# Recognition of a Bacterial DUF86 Protein by an Antibody Fv

The target was a bacterial protein containing a DUF86 domain, and the binder was an antibody Fv. No experimental measurements were used: all structures and binding effects are computational predictions.

Target sequence: MYNRKWKFRVDHILQSIQNIQDYTKSMTFNAFENDRKTVDAVVRNFLIIGEAVKFIPVNVQNRYKDIPWEVMRGMRNVLVHDYDRVKEEVLWETIQLEIQPLIPLLKKILDETDD

Starting design: VH: QVQLEQSGAEVKKPGSSVKVSCKASGPTSKNYDVSWVRQAPGQGLEWMGRIDPLFGETNYAQKFQGRVTFTADKSTATSYMELRSLKSEDTAVYYCARPDQEEFDGVMAVWGLGTTVTVSS VL: DIVMTQSPLSLPVIPGEPASISCRSSQSHVDLFGDELLDWYLQKPGQSPQLLIYLASYRASGVPDRFSGSGSGTDFTLTISRVEAEDVGVYYCLQSDTGGLATFGGGTKLEIK

Predicted starting complex, target first:
Amino acid sequence: MYNRKWKFRVDHILQSIQNIQDYTKSMTFNAFENDRKTVDAVVRNFLIIGEAVKFIPVNVQNRYKDIPWEVMRGMRNVLVHDYDRVKEEVLWETIQLEIQPLIPLLKKILDETDD
Amino acid sequence: QVQLEQSGAEVKKPGSSVKVSCKASGPTSKNYDVSWVRQAPGQGLEWMGRIDPLFGETNYAQKFQGRVTFTADKSTATSYMELRSLKSEDTAVYYCARPDQEEFDGVMAVWGLGTTVTVSS
Amino acid sequence: DIVMTQSPLSLPVIPGEPASISCRSSQSHVDLFGDELLDWYLQKPGQSPQLLIYLASYRASGVPDRFSGSGSGTDFTLTISRVEAEDVGVYYCLQSDTGGLATFGGGTKLEIK
Repeated sequence: MYNRKWKFRVDHILQSIQNIQDYTKSMTFNAFENDRKTVDAVVRNFLIIGEAVKFIPVNVQNRYKDIPWEVMRGMRNVLVHDYDRVKEEVLWETIQLEIQPLIPLLKKILDETDD
Repeated sequence: QVQLEQSGAEVKKPGSSVKVSCKASGPTSKNYDVSWVRQAPGQGLEWMGRIDPLFGETNYAQKFQGRVTFTADKSTATSYMELRSLKSEDTAVYYCARPDQEEFDGVMAVWGLGTTVTVSS
Repeated sequence: DIVMTQSPLSLPVIPGEPASISCRSSQSHVDLFGDELLDWYLQKPGQSPQLLIYLASYRASGVPDRFSGSGSGTDFTLTISRVEAEDVGVYYCLQSDTGGLATFGGGTKLEIK
């Protein structure tokens, strides 16, 4: 029963998005950028998201094109190779603008491919 | 089924370079790392490195660092391995490999048939 | 680079009997998801290598259930519950790390007695 291992990776993405939201809930940007522990936890979850995308079959990615799969991998790539150049503003803007819409899209994948 | 088509056999002189191509047949995917592995006659498998074709991100085994360059052309689904300053001990079969596109089941689930490179004077 | 020790170097077997192949890595490598980054390959005579087991214990598509992988940390085992004549070839483990590097074990040649 190993045919659906990529669904575990979709779950990982979804959980990491929820973690990022929970960690930054009720924060201002000023509080976020001065909270090293929270920034590091957010970075770790973005790394998980980007790594998990590598396990998602290309035909699944093509079926769900509203999800920005390449952008998600791009964030992981930048954090791995250019971490010192990633400003907390970029992380914050991604949190505020980009990750919330992904939750219903990712849940749709799980709902449509169960069974 | 994804298939990896590699360029043909090459005979090279010491000190020269070789560039081996690896083309995925069928639909192009930018999401999969391509690994390069070689096998000298009568020897075991030797991992050379990998490339992420989307971003050009590479990792090379220490033995090849400075002598090998991997590149990828996303528009043609083709990856390349260039090995410079060839020596007789570089005589080997060079394989490319990548994950399967239907379902992840390993980083090197699909293999090319190999390209024989012979280095002799 | 990762250092791998694979044993035995040669493994003569009688068809129908079990076989085990061992790999030991210089240090443990586990990814962000908790998976052991250890794979197993078979190279049959005259062929390209083929994936048998990935992430220590998952069988690749089309691999018979007589093949199984186990272990964790630095010690890993490939087991063939009943060897068949088609299983002849050289077996390799591959240890990857989270930094994108990998190393093959030295190989185990499985032969029919």

The site was largely helical. The heavy chain met Val58, Gln61 and the stretch around Glu70 and Arg73, the light chain met Lys5, Arg9, His12 and Glu51, and both touched Phe55. Antibody residues are marked heavy or light and numbered sequentially along each chain, and unmarked residues belong to the target. The starting design served as the first lead.

## 1. Heavy 104 and light 59

The mutant carrying heavy F104Y and light R59T was predicted to be a weaker binder than the current lead. Heavy Tyr104, in CDR-H3, packed on Phe55 as phenylalanine had, and light 59 made no steady contact in either form. Elsewhere, heavy Asp105 gained bonds to Lys54 and Arg73, while heavy Asn31 lost its backbone hydrogen bond to Arg73 and light Leu32 left Leu47 and Ile48. These mixed changes offered no clear explanation, and neither edit was kept.

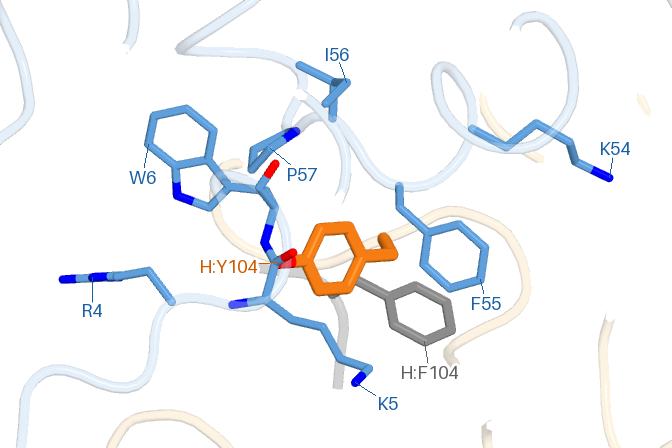
Heavy F104Y is shown near target Lys54, Phe55 and Pro57, with the old side chain gray, the new one orange and target residues blue. Each close-up shows one of several predicted models, with close polar atoms joined by dashes; the description keeps to bonds found in a majority of the models.

## 2. Heavy 31 and 104, light 58

Under heavy N31G, heavy F104M and light Y58I, predicted binding was better. Heavy Gly31, in CDR-H1, gave up asparagine's side-chain hydrogen bonds to Gln61 and Arg73 but kept the backbone bond to Arg73. Heavy Met104 and light Ile58 preserved the packing on Phe55 and Lys5, respectively. Heavy Tyr32 gained hydrogen bonds to Ile56 and Gln61, and heavy Gln101 paired backbones with Val58. The less bulky residues may have let the loops settle closer. This mutant became the current lead.

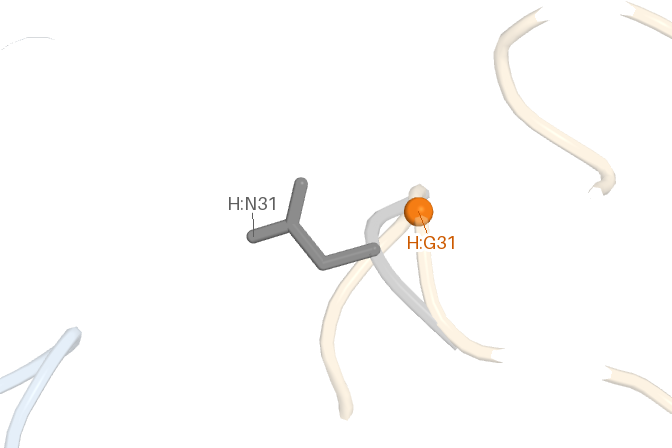
Heavy N31G is shown with the old binder laid onto the new pose and no target residue near enough to be drawn.

## 3. Heavy 32, light 35, 55 and 59

Heavy Y32L with light D35T, L55V and R59K brought a large loss of predicted affinity. Heavy Leu32 held only Val58, losing tyrosine's contacts with Ile56 and Gln61. Light Thr35 offered one hydrogen bond to Arg9 where aspartate had formed salt bridges with both Lys5 and Arg9. Light Val55 no longer reached Lys5 or Phe55, and light Lys59 had no steady partner. Lost charge pairing and thinner packing probably both contributed, and the lead stood.

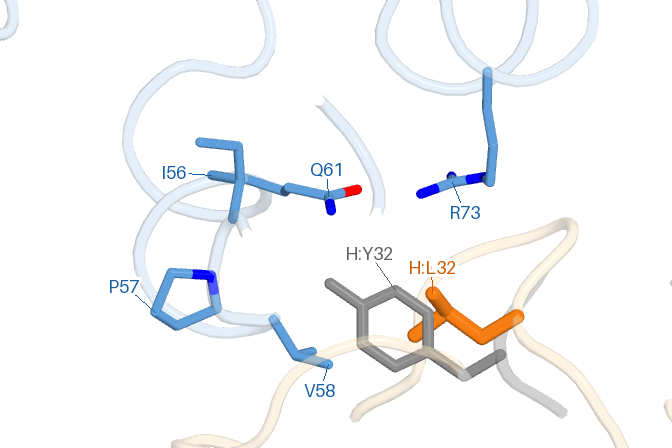
Heavy Y32L is shown with target Ile56, Val58 and Gln61.

## 4. Heavy 54 and 57, light 31 and 33

With heavy L54R and E57V and light D31N and F33Y, predicted engagement waned sharply. The complex could not be modelled reliably, leaving the new contacts unknown. In the lead, heavy Leu54 had packed on Glu70, heavy Glu57 had paired with Arg76, and light Asp31 had grazed Phe55. Light Phe33 had nestled among Arg9, His12, Ile48, Glu51, Ala52 and Phe55. Adding positive charge and removing two acids may have suited this arginine-rich site poorly. The edits were discarded.

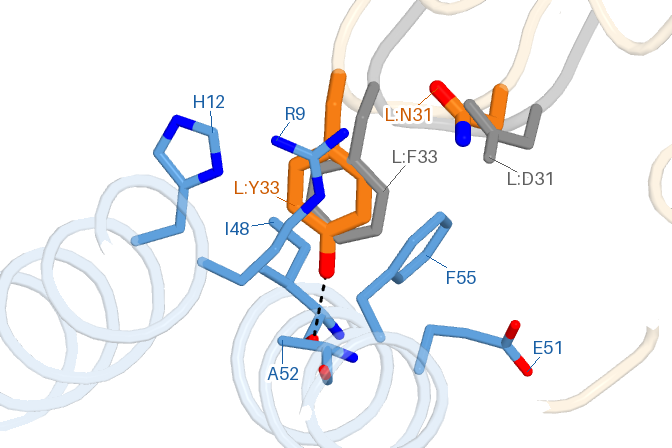
Light F33Y and D31N are shown with target Arg9, His12, Ile48 and Phe55.

## 5. Heavy 32 and 105, light 33 and 54

Combining heavy Y32F and D105W with light F33W and Y54R made a stronger predicted binder. Heavy Phe32 still packed on Val58 and Gln61 without tyrosine's hydrogen bonds. Heavy Trp105 traded a salt bridge with Arg73 for packing against it and kept its contacts with Lys54. Light Trp33, in CDR-L1, retained all of phenylalanine's partners except Ile48 and added a hydrogen bond to His12. Light Arg54, in the framework, only brushed Asn3.

Broad indole rings lie well against lysine and arginine side chains, which may have helped, although no edit was tested alone. All four entered the current lead.

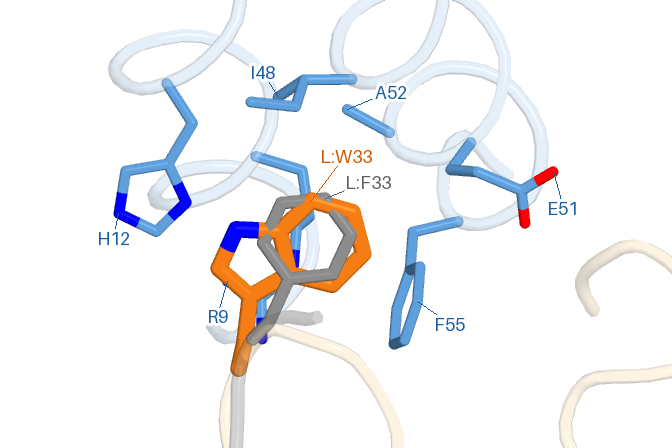
Light F33W is shown among target Arg9, His12, Glu51, Ala52 and Phe55.

## 6. Heavy 27 and 54

After heavy P27S and L54Y, modelled binding improved. Heavy Tyr54, in CDR-H2, extended leucine's packing on Glu70 to include Val71. Heavy Ser27 lost proline's faint contact with Asn62, but nearby heavy Ser29 gained a backbone hydrogen bond to that residue, and heavy Met104 added packing on Lys54. Wider coverage of the helix and a freer CDR-H1 were both plausible causes. Both edits were carried forward.

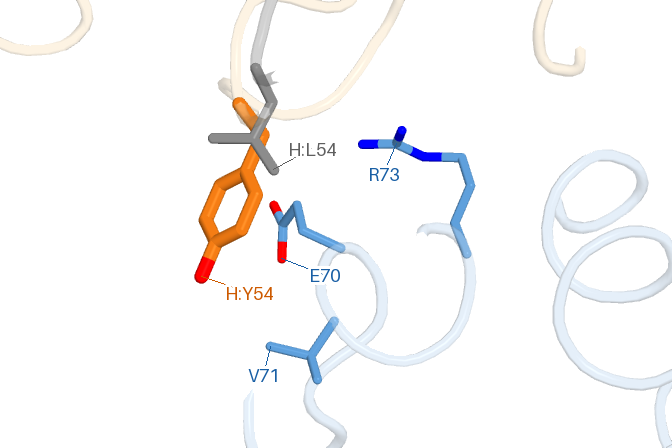
Heavy L54Y is shown with target Glu70, Val71 and Arg73.

## 7. Heavy 29 and 54

Heavy S29N with Y54R produced a steep fall in predicted affinity. Heavy Asn29 packed on Val58 instead of bonding to Asn62. Heavy Arg54 touched Glu70 without forming a salt bridge and let go of Val71. Arg73 lost its bonds to heavy Gly31 and heavy Asp52, pairing with heavy Glu57 instead. A positive charge so near Arg73 may have unsettled this network. The lead was unchanged.

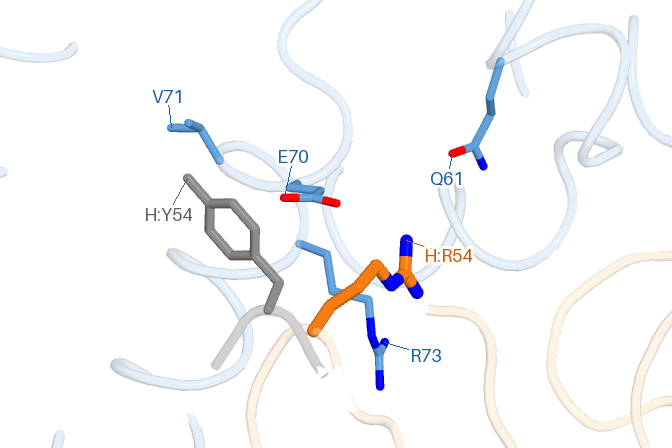
Heavy Y54R is shown with target Glu70, Val71 and Arg73.

## 8. Heavy 52, 54, 55 and 103

Engagement by the heavy D52E, Y54V, F55T and E103V mutant was predicted to weaken greatly, and no dependable binding arrangement emerged. The edits replaced the aspartate paired with Arg73, two rings covering Glu70, Val71, Gly74 and Asn77, and a residue whose backbone bonded to Val58. Short, branched side chains probably could not cover the helix as the rings had. None was kept.

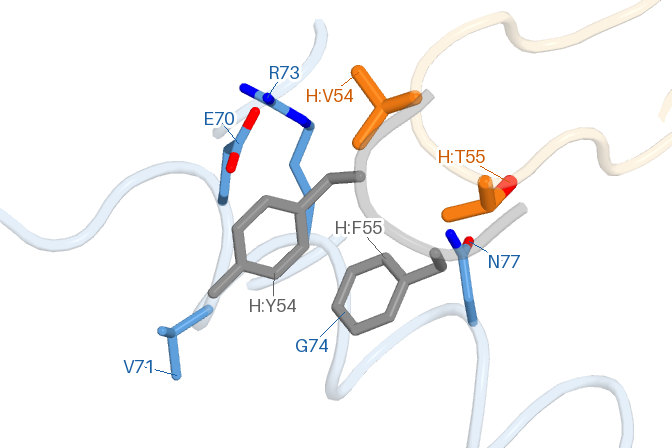
Heavy F55T and Y54V are shown with target Glu70, Val71, Gly74 and Asn77.

## 9. Heavy 31, 32 and 103

The heavy G31P, F32M and E103Q mutant was a weaker predicted binder than the current lead. Heavy Pro31 lost the backbone bond to Arg73, perhaps because proline restricts loop shape and has no amide hydrogen. Heavy Met32 kept Val58 but not Gln61, while heavy Gln103 preserved the backbone pairing with Val58. Heavy Ser29 released Asn62, and new contacts from heavy Lys30, including a salt bridge with Glu70, apparently did not compensate. The lead stood.

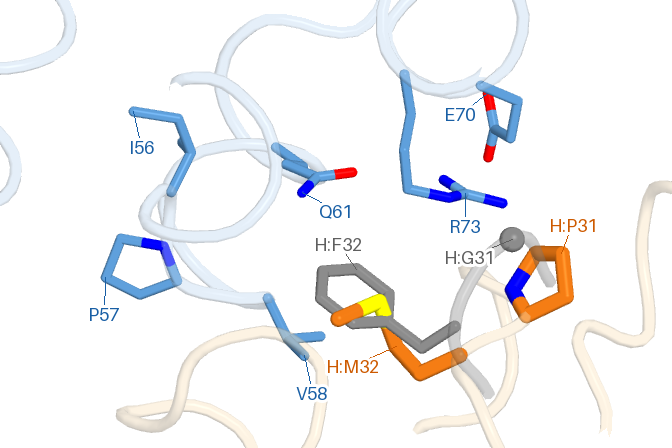
Heavy F32M and G31P are shown with target Val58, Gln61, Glu70 and Arg73.

## 10. Heavy 31, 55, 57 and 104

Under heavy G31A, F55Y, E57S and M104V, predicted binding was essentially unaffected. The backbone of heavy Ala31 bonded to Glu70 instead of Arg73. Heavy Tyr55 added hydrogen bonds to the backbone of Glu70 and Val71, but both it and heavy Ser57 lost Asn77. Heavy Val104 stayed on Phe55, exchanging Lys54 for Pro57. Gains and losses seemed to cancel, and the lead was retained.

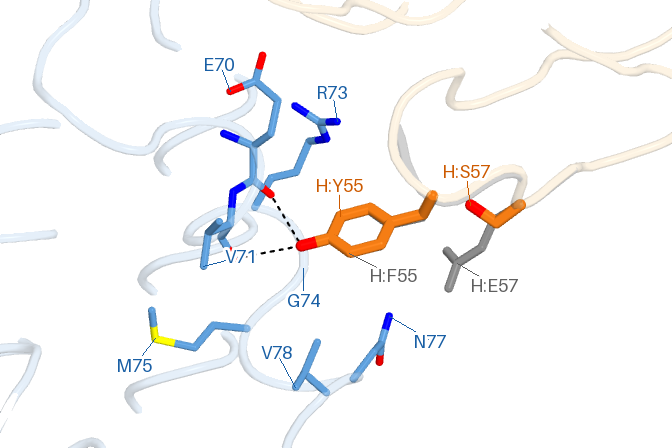
Heavy F55Y and E57S are shown with target Glu70, Val71, Gly74 and Asn77.

## 11. Heavy 32 and 102

Heavy F32L with E102L led to a large predicted affinity loss. Heavy Leu32 again reached Val58 but not Gln61, whereas heavy 102 was marginal to the interface in either form. Backbone bonds from heavy Ser29 to Asn62 and from heavy Glu103 to Val58 also disappeared. Together with mutants 3 and 9, this suggested that heavy 32 needed an aromatic ring. Neither edit was kept.

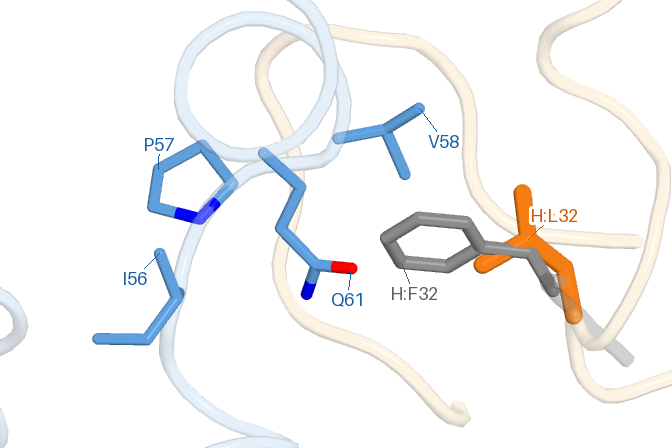
Heavy F32L is shown with target Val58 and Gln61.

## 12. Heavy 100 and light 33

With heavy D100S and light W33Y, modelled engagement dropped markedly. Heavy 100 only grazed Val58 before and after. Light Tyr33 kept tryptophan's packing but hydrogen-bonded to the Ile48 backbone instead of His12. The hydroxyl may have fitted this pocket poorly, consistent with mutant 4, though an indirect effect of heavy Ser100 on CDR-H3 remained possible. The lead stood.

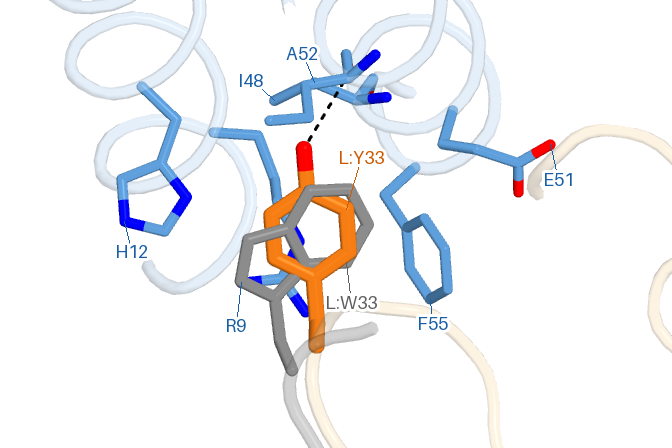
Light W33Y is shown with target Arg9, His12, Ile48 and Glu51.

## 13. Heavy 29, 31 and 57

Heavy S29A, G31A and E57Y together made a weaker predicted binder. The two alanines lost the backbone bonds to Asn62 and Arg73, and heavy Tyr57 packed on Asn77 where glutamate had hydrogen-bonded. Heavy Lys30 gained contacts with Gln61 and Glu70. Since alanine at heavy 31 had been tolerated in mutant 10, the cost may have come from the combined loss of polar anchors. The edits were dropped.

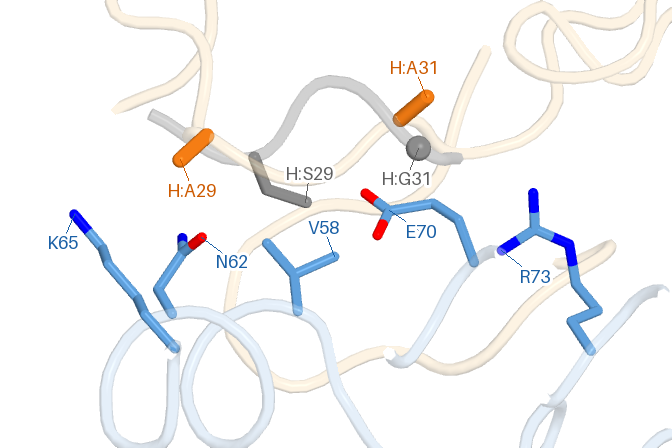
Heavy S29A and G31A are shown with target Asn62, Glu70 and Arg73.

## 14. Heavy 28, 31 and 99, light 58

Under heavy T28S, G31L and P99F with light I58L, predicted binding was far worse. Heavy Ser28 remained peripheral, and heavy Leu31 kept the backbone bond to Arg73. Heavy Phe99 packed on Lys54 where proline had only brushed Val58, and light Leu58 left Asn3 and Lys5 for Tyr2. The antibody shifted on the target, losing contacts with Asn59, Gln61 and Asn62, perhaps to accommodate the added bulk. The lead was retained.

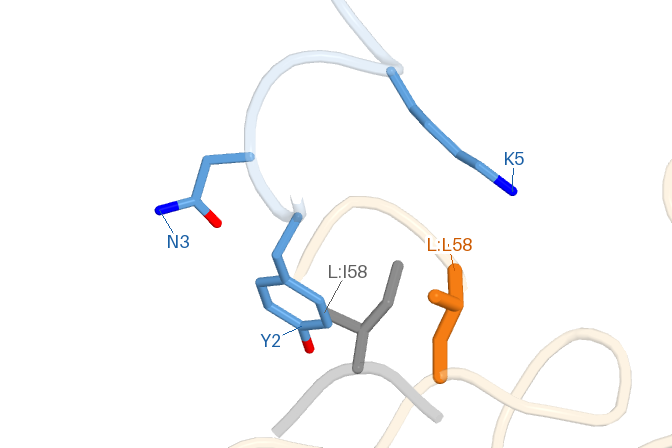
Light I58L is shown with target Tyr2, Asn3 and Lys5.

## What the target wants from a binder

Mutant 6 was the best design overall, with a confidently modelled interface and far better predicted binding than the start. It carried heavy P27S, N31G, Y32F, L54Y, F104M and D105W, and light F33W, Y54R and Y58I.

Final design: VH: QVQLEQSGAEVKKPGSSVKVSCKASGSTSKGFDVSWVRQAPGQGLEWMGRIDPYFGETNYAQKFQGRVTFTADKSTATSYMELRSLKSEDTAVYYCARPDQEEMWGVMAVWGLGTTVTVSS VL: DIVMTQSPLSLPVIPGEPASISCRSSQSHVDLWGDELLDWYLQKPGQSPQLLIRLASIRASGVPDRFSGSGSGTDFTLTISRVEAEDVGVYYCLQSDTGGLATFGGGTKLEIK

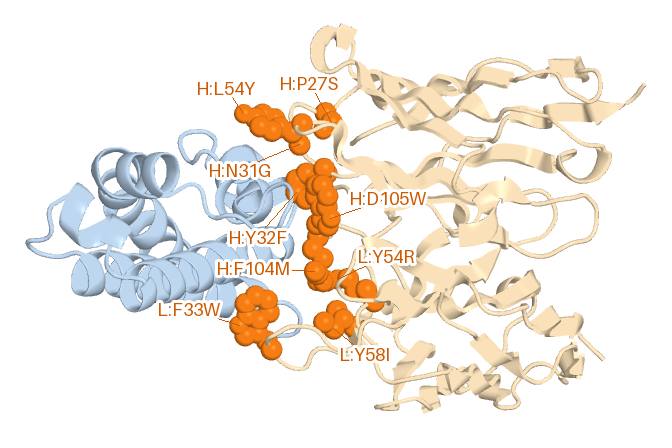
The whole final complex is shown with the target pale blue, the binder pale orange and side chains that differ from the start as orange spheres.

Because edits always came in groups, preferences at single positions remain inferences. The predictions favored aromatic rings at heavy 32 against Val58 and Gln61, and at heavy 54 and 55 along the Glu70 helix. They favored tryptophan at heavy 105 against Lys54 and Arg73 and at light 33 beside His12, with a hydrophobic side chain at heavy 104 on Phe55. The best design also kept aspartates at heavy 52, paired with Arg73, and light 35, paired with Lys5 and Arg9. Heavy Ser29 and heavy Gly31 supplied backbone bonds to Asn62 and Arg73, while CDR-H3 paired backbones with Lys54, Val58 and Asn59.

The predictions disfavored mutants with leucine or methionine at heavy 32, arginine at heavy 54, tyrosine at light 33, or proline or leucine at heavy 31. They also argued against shrinking the CDR-H2 rings or disturbing the aspartates that met the target's basic residues.